Edits to a minibinder against a Terrabacteria group transcriptional regulator

The target is a transcriptional regulator from the Terrabacteria group, or possibly one domain of it.

Target sequence: MSAAHRREEGTRHILDRIGDRWTVLIVVALRDGSVRFSELRRRVEGISQKMLTQTLRGLERDGIVRRTVYPEVPVRVEYTLTEAGRTLCEPLSALEEWSIAHLGDVSAAQESYDRAHRPPADSTDRDK

Starting sequence of the 64-residue minibinder: MSEEKVKEIYKDYLEKNKANLEALKKIVEENPEIKQSVQDVIDDNEEAEQVLYEEFIEKLRALQ

Computed backbone of the complex, before any changes:
Amino acid sequence: MSAAHRREEGTRHILDRIGDRWTVLIVVALRDGSVRFSELRRRVEGISQKMLTQTLRGLERDGIVRRTVYPEVPVRVEYTLTEAGRTLCEPLSALEEWSIAHLGDVSAAQESYDRAHRPPADSTDRDK
Amino acid sequence: MSEEKVKEIYKDYLEKNKANLEALKKIVEENPEIKQSVQDVIDDNEEAEQVLYEEFIEKLRALQ
């Protein structure tokens, strides 16, 4: 595999990661410093404990988030952005701004598409 | 004492700790007036338990 192919595969993996909605919210929640798991869960409204753990492990594997374990009783675990992770704050904010600015247009396009592509109820039995 | 025995002892410890956290969750569910004040502790302890298990497994693999 050539260097160009490795770059393309690595870029695709990273793009898949940042395309996850929980990733955007987690990176934004960590922008002001290191936090405990419970605080992060509160900042990312609606995330389950399992989903937060899974997403953090992926972000840690990708070098976006760093985990710190303090040997206290009970053990204290905190998460922070790496230098690479911090550079994602601006790109992700720009994507979020684009989404907000175009939400109405996207919704209108979806409605138009759905009207044009609605299955004929009388000619097709889709429940069978 | 063998490596397998050490793994079994540590895994048993982690399972007992998880059982205690599950019991605490049930107490919180039965007593909603304390739920908000205790949920952070529960969340932090469950994550810490998972983290310790992961680190333990990594260290055992490094010995091989």

All structures and binding outcomes described here are computed predictions, and none comes from an experiment.

In round 1, the binder receives D44N and E47H in helix 2, and predicted binding is weakened relative to the baseline (the best design so far, here the starting sequence). Beforehand, binder D44 forms a salt bridge with target R36 and hydrogen-bonds to target S38, while binder E47 rests against target F37, hydrogen-bonds to T53 and Y79, and pairs with R57. The variant cannot be placed reliably on the target. Removing negative charges that face arginines is a likely cause, although the edits cannot be judged separately. Neither is kept.

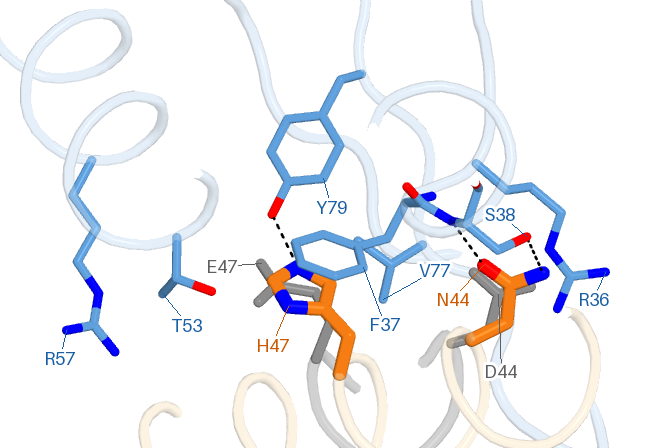
Binder edits D44N and E47H near target R36, F37, S38, T53, R57 and Y79, with old side chains in gray, new ones in orange and target residues in blue. The close-ups each come from a single predicted structure, whose polar contacts are dashed; some don't hold up in repeat predictions, and the text doesn't count them.

In round 2, the E46H variant is predicted to engage the target about as strongly as the baseline does. Glutamate and histidine at this helix 2 position each touch and hydrogen-bond to target Q49, and binder E47 now also lies against target Y79. Because Q49 is neutral, its partner may need only a polar group and no charge. The baseline retains E46.

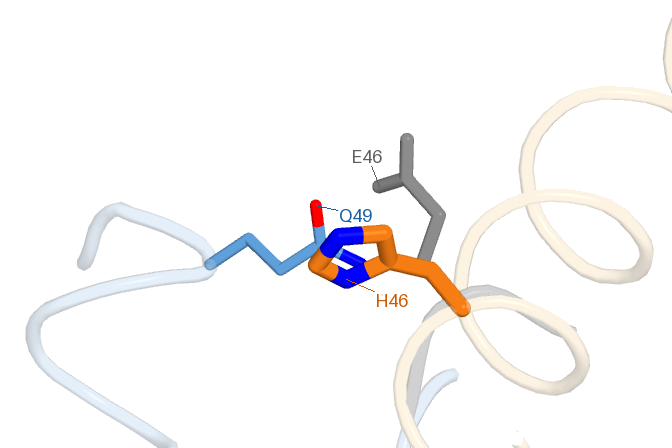
Binder edit E46H beside target Q49.

With K59A in round 3, the binder is predicted to hold the target more tightly. Neither lysine nor alanine at this helix 2 position makes a lasting target contact, so the effect appears indirect. Elsewhere, binder Y13 and K16 come against target P71 and V73, respectively, and binder E55 gains a salt bridge with target R67, while binder D43 leaves target S38. The contacts do not reveal how the edit brings this about. K59A enters the baseline.

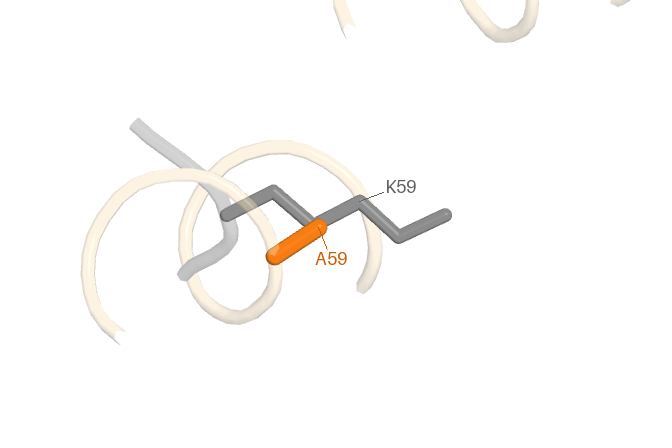
Binder edit K59A, with no target residue near enough to be drawn.

In round 4, E55H renders the binder far less sticky toward the target in the prediction. The helix 2 glutamate pairs with target R67 and lies against target V69, whereas histidine only grazes them. Binder K16 also loses touch with target V73. A mostly uncharged ring is presumably a poor substitute for a carboxylate next to arginine, and the edit is discarded.

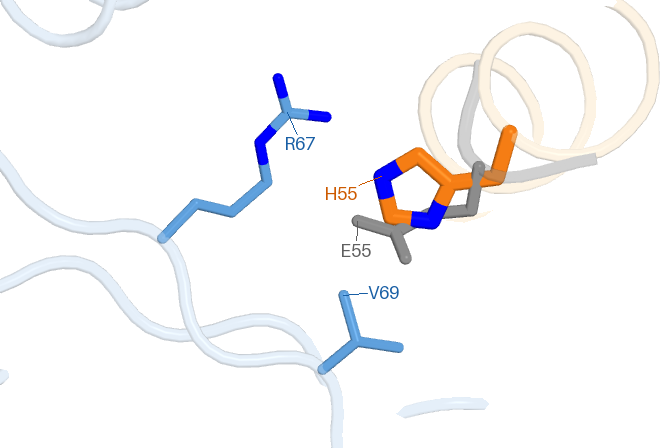
Binder edit E55H beside target R67 and V69.

In round 5, the predicted affinity for N20Q is improved over the baseline. Asparagine at this helix 1 position touches target P74, and glutamine, longer by a methylene group, also reaches V73 in the same loop. Binder Y13 adds contacts with target E72 and V73, including a hydrogen bond to the E72 backbone. In helix 2, D43 loses its salt bridge with target R41, and D44 loses some contact with target F37 and S38. A closer fit around the loop seems to outweigh these losses, and N20Q is carried forward.

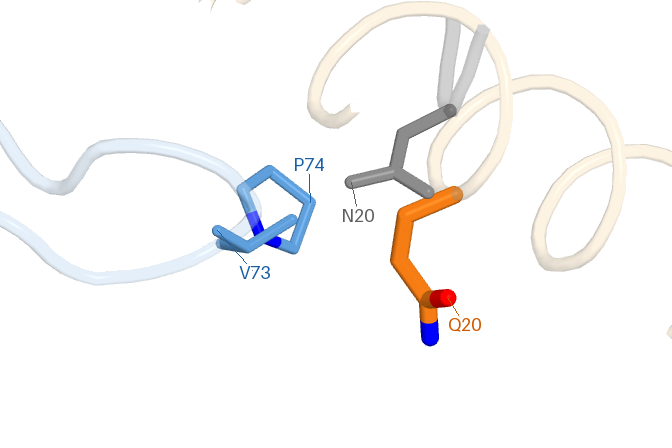
Binder edit N20Q beside target V73 and P74.

Judged against the baseline, the round 6 pair K5E and E58K confers improved predicted binding. Position 5, in helix 1, has no persistent target contact before or after. Position 58, in helix 2, has none as glutamate, and as lysine it sits near target R67, where like charges would ordinarily repel. The contacts therefore do not explain the gain, and neither edit can be credited alone. Both join the baseline.

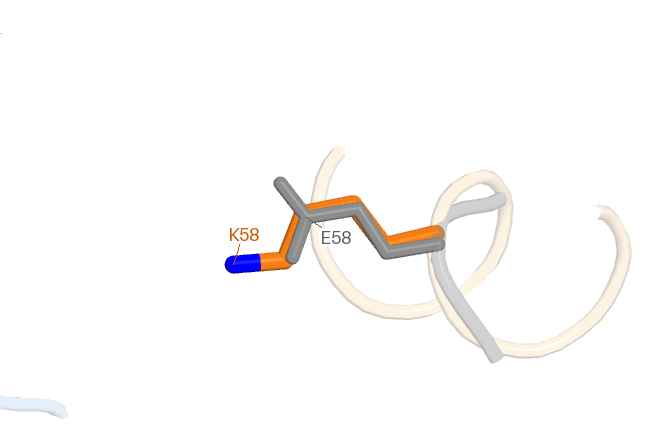
Binder edit E58K, with no target residue near enough to be drawn.

Round 7 combines Q36M and D44S in helix 2, and predicted binding is greatly weakened relative to the baseline. Binder Q36 leans on target R42, a contact that methionine does not maintain. Serine at position 44 preserves the hydrogen bonding to target S38 but cannot form the salt bridge with target R36. Binder D40 picks up contacts with R36 and S38, evidently without making up the difference. The lost charge pair is a plausible cause, though Q36M may contribute, and both edits are dropped.

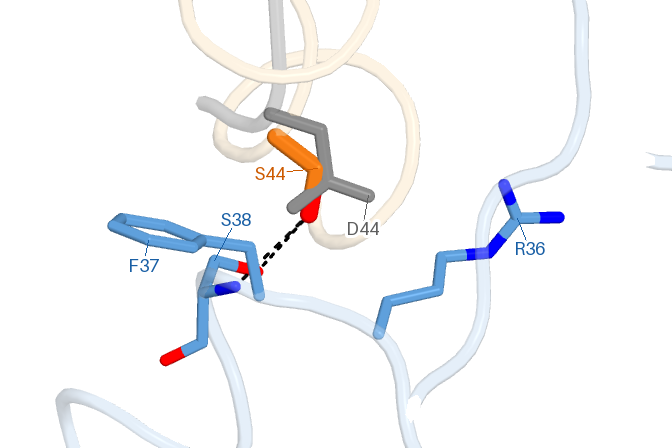
Binder edit D44S beside target R36, F37 and S38.

In round 8, the E55M variant is predicted to engage the target far less strongly than the baseline does. Methionine still lies against target V69, but the salt bridge with target R67 is gone, as is the contact between binder Q36 and target R42. Together with E55H, this suggests that nonpolar contact at position 55 cannot replace the negative charge. E55 stays.

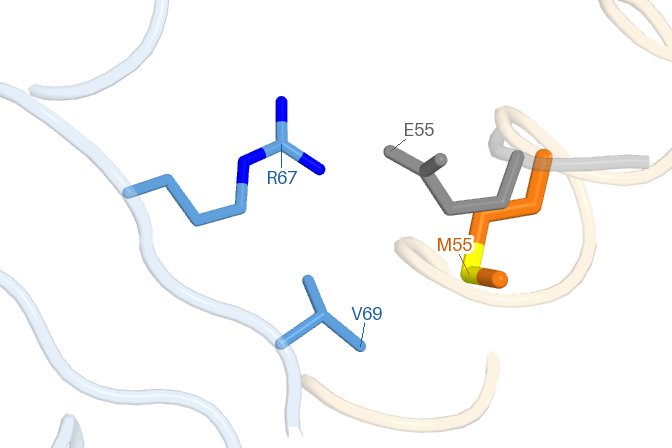
Binder edit E55M beside target R67 and V69.

With Y13W in round 9, the binder is expected to hold the target much more loosely. The helix 1 tyrosine nestles against target P71, E72, V73 and V75 and hydrogen-bonds to the E72 backbone. Tryptophan retains only the contact with P71, and binder L24 and Q36 part from target P74 and R42, respectively. The larger ring, which has no hydroxyl, probably fits this loop poorly. The edit is not adopted.

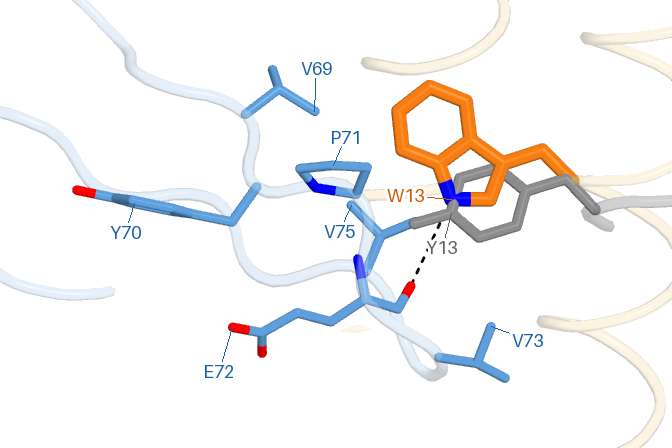
Binder edit Y13W among target V69, Y70, P71, E72, V73 and V75.

In round 10, Y13M makes the modelled binder less sticky toward the target than the baseline. In place of the tyrosine's broad contact and backbone hydrogen bond, methionine merely brushes target V75. Binder N17 also loses its hold on target P74 and V75, although binder D43 and D44 gain contacts elsewhere. The penalty is smaller than with tryptophan, perhaps because a flexible chain is easier to accommodate, but Y13 is retained.

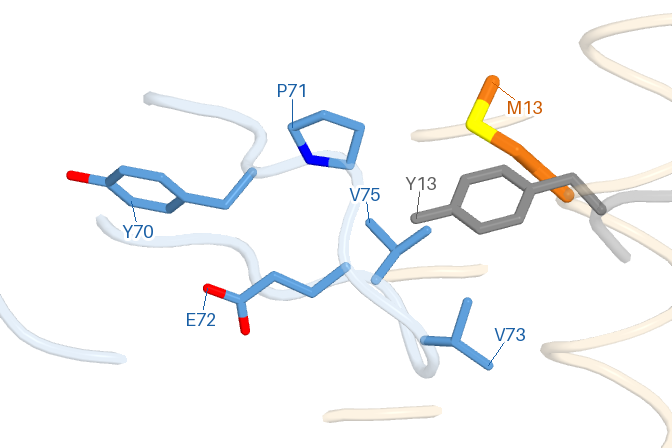
Binder edit Y13M among target Y70, P71, E72, V73 and V75.

In round 11, the predicted affinity for E54L is severely compromised relative to the baseline. Binder E54, in helix 2, forms salt bridges with target R57 and R67, and leucine scarcely reaches either. Binder Q20 and L24 also lose contacts with target V73 and P74, respectively. A site between arginines appears to call for an acidic side chain, and the edit is set aside.

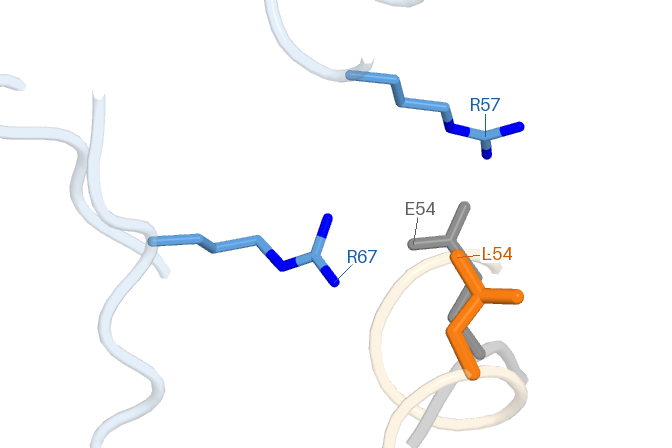
Binder edit E54L beside target R57 and R67.

Judged against the baseline, the round 12 pair D40R and V51L confers greatly diminished predicted binding. Both lie in helix 2, where D40 pairs with target R42 while sitting near the like-charged target E39, and V51 fits against target R67 and V77. No dependable binding arrangement emerges for the variant. Arginine could repel R42, and leucine could crowd the space that valine fills, but these effects cannot be separated. The baseline is unchanged.

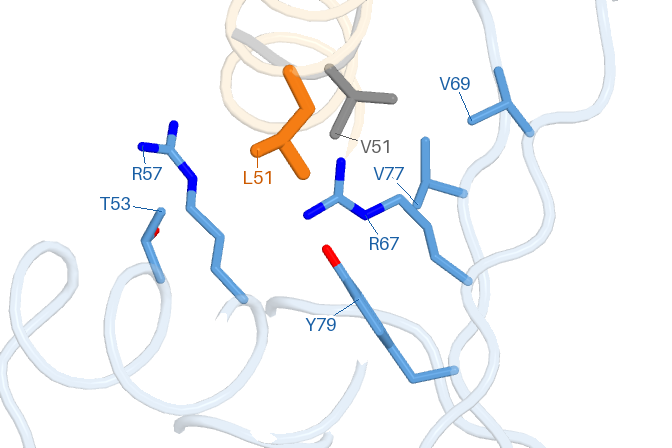
Binder edit V51L among target T53, R57, R67, V69, V77 and Y79.

Round 13 pairs D40R with E46F, and predicted binding is greatly weakened relative to the baseline. Position 40 trades its salt bridge with target R42 for contact with target S38. Phenylalanine at position 46 touches target F37 and Q49 but lacks the hydrogen bond to Q49. The binder shifts on the target, bringing its D43 against target F37, S38 and R41 and taking its Y13 off target P71 and E72. D40R is suspect because it also appears in round 12, but neither round tests it alone. Neither edit is kept.

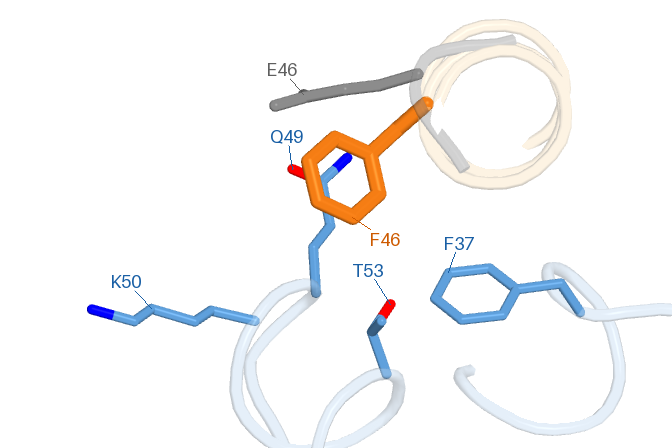
Binder edit E46F among target F37, Q49, K50 and T53.

In round 14, the variant with Y13A and L52A is predicted to engage the target far less strongly than the baseline does. Binder Y13 in helix 1 and L52 in helix 2 converge on target V75, and the alanines make only glancing contact with that loop. Binder N17 and Q20 lose contacts with target V75 and V73, respectively, while binder D43 and D44 gain some around target S38. The short side chains probably leave the loop poorly supported, although the share due to L52A is unknown. Both edits are discarded.

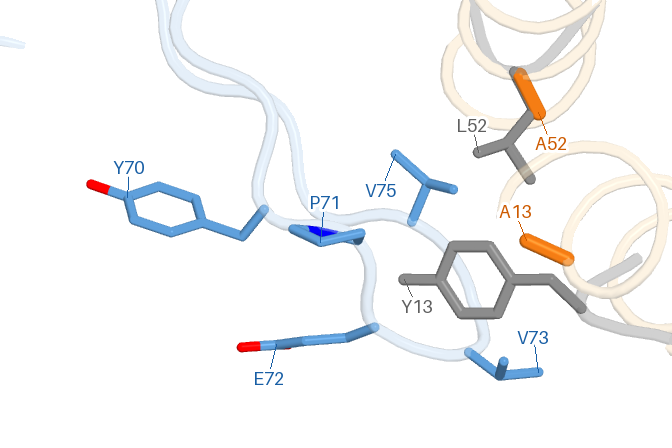
Binder edits Y13A and L52A near target Y70, P71, E72, V73 and V75.

With V51D in round 15, the binder is predicted to hold the target much more loosely. Valine sits against target R67 and V77, whereas the aspartate variant has no reliable placement. An acid might seem suited to R67, but this position probably needs nonpolar contact, and shielding a carboxylate from water beside V77 would be costly. V51 stays.

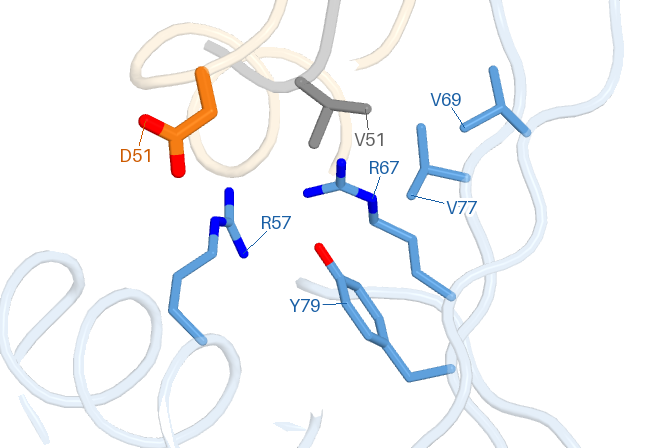
Binder edit V51D, superimposed on the baseline's pose, among target R57, R67, V69, V77 and Y79.

In round 16, V41S leaves the modelled binder about as sticky toward the target as the baseline. The helix 2 valine touches target P74, and serine instead hydrogen-bonds to target R36. Binder D40 gains contacts with target R36 and S38 and no longer sits close to target E39, while binder Q36 leaves target R42. The gains and losses may roughly cancel, and the baseline keeps V41.

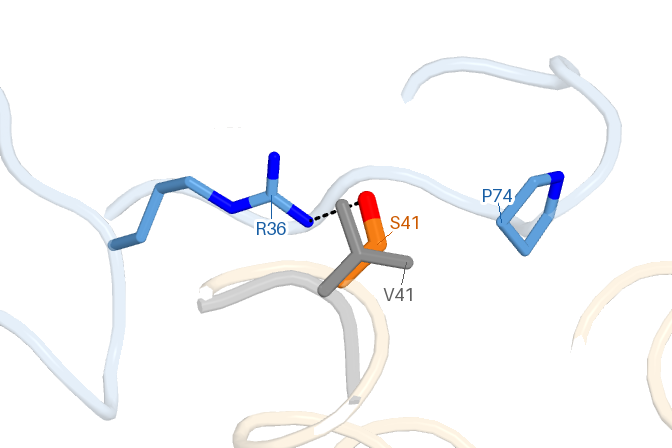
Binder edit V41S beside target R36 and P74.

In round 17, the predicted affinity for E55S is severely compromised relative to the baseline. Glutamate reaches target R67 and V69, but the serine variant cannot be positioned with confidence, so its contacts are unknown. Histidine, methionine and serine differ widely in size and polarity yet all fare poorly here, which points to the missing carboxylate as the shared cause. The edit is dropped.

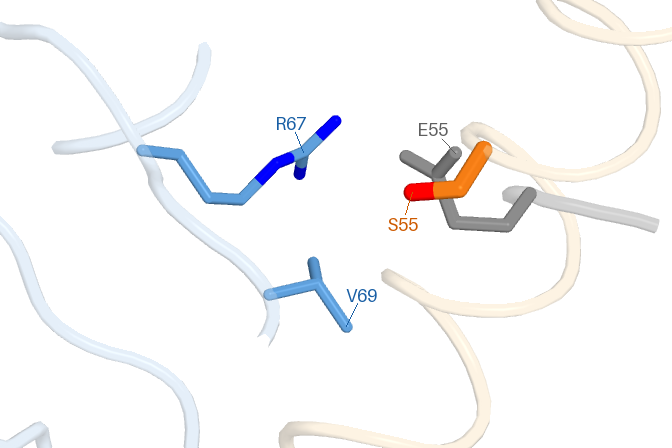
Binder edit E55S beside target R67 and V69.

Judged against the baseline, the round 18 pair D44A and E47S confers greatly diminished predicted binding. The edits remove the carboxylates that link binder position 44 to target R36 and S38, and position 47 to target T53, R57 and Y79. As in round 1, no trustworthy complex is obtained. This suggests that at least one of these acids is important, without showing which. Neither edit is adopted.

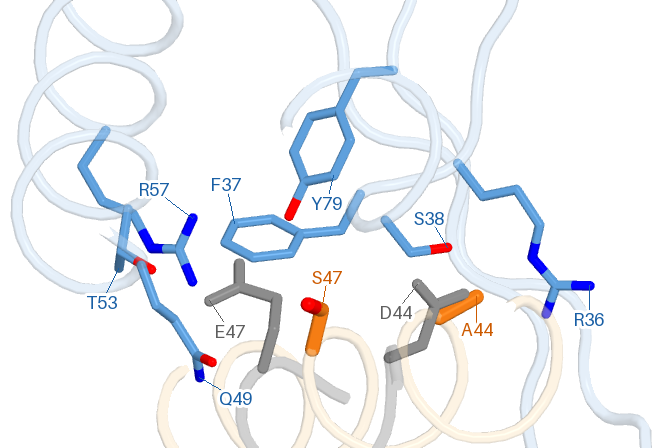
Binder edits D44A and E47S, superimposed on the baseline's pose, near target R36, F37, S38, T53, R57 and Y79.

The best design overall carries K5E, N20Q, E58K and K59A. It is predicted to bind far better than the starting design, and its interface is modelled with confidence.

Final binder sequence: MSEEEVKEIYKDYLEKNKAQLEALKKIVEENPEIKQSVQDVIDDNEEAEQVLYEEFIKALRALQ

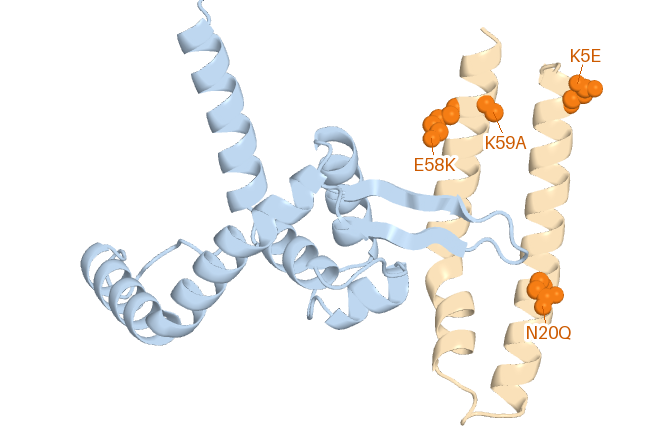
The whole final complex, with the target in pale blue, the binder in pale orange and the side chains that differ from the start as orange spheres.

The predictions favor a binder that meets this target's arginines with acidic side chains along helix 2. Single edits give the clearest support to binder E54, facing target R57 and R67, and binder E55, facing R67. Paired edits offer less direct support for binder D44 at target R36 and S38, binder E47 at target T53, R57 and Y79, and binder D40 at target R42. Among these acids, position 51 appears best served by a compact nonpolar residue such as valine against target V77.

The predictions also favor a close fit around the target loop from P71 to V75. On the binder, this means tyrosine at position 13, for its ring contact and hydrogen bond, and glutamine at position 20, with N17, L24 and L52 adding further contact. Binder positions 41 and 46 tolerate serine and histidine, respectively, without benefit. K59A and the K5E and E58K pair are favored for reasons the contacts leave unclear. The changes to avoid are neutralizing or reversing the acids that pair with target arginines, placing aspartate at position 51, and replacing Y13 with a bulkier ring or a nonaromatic side chain.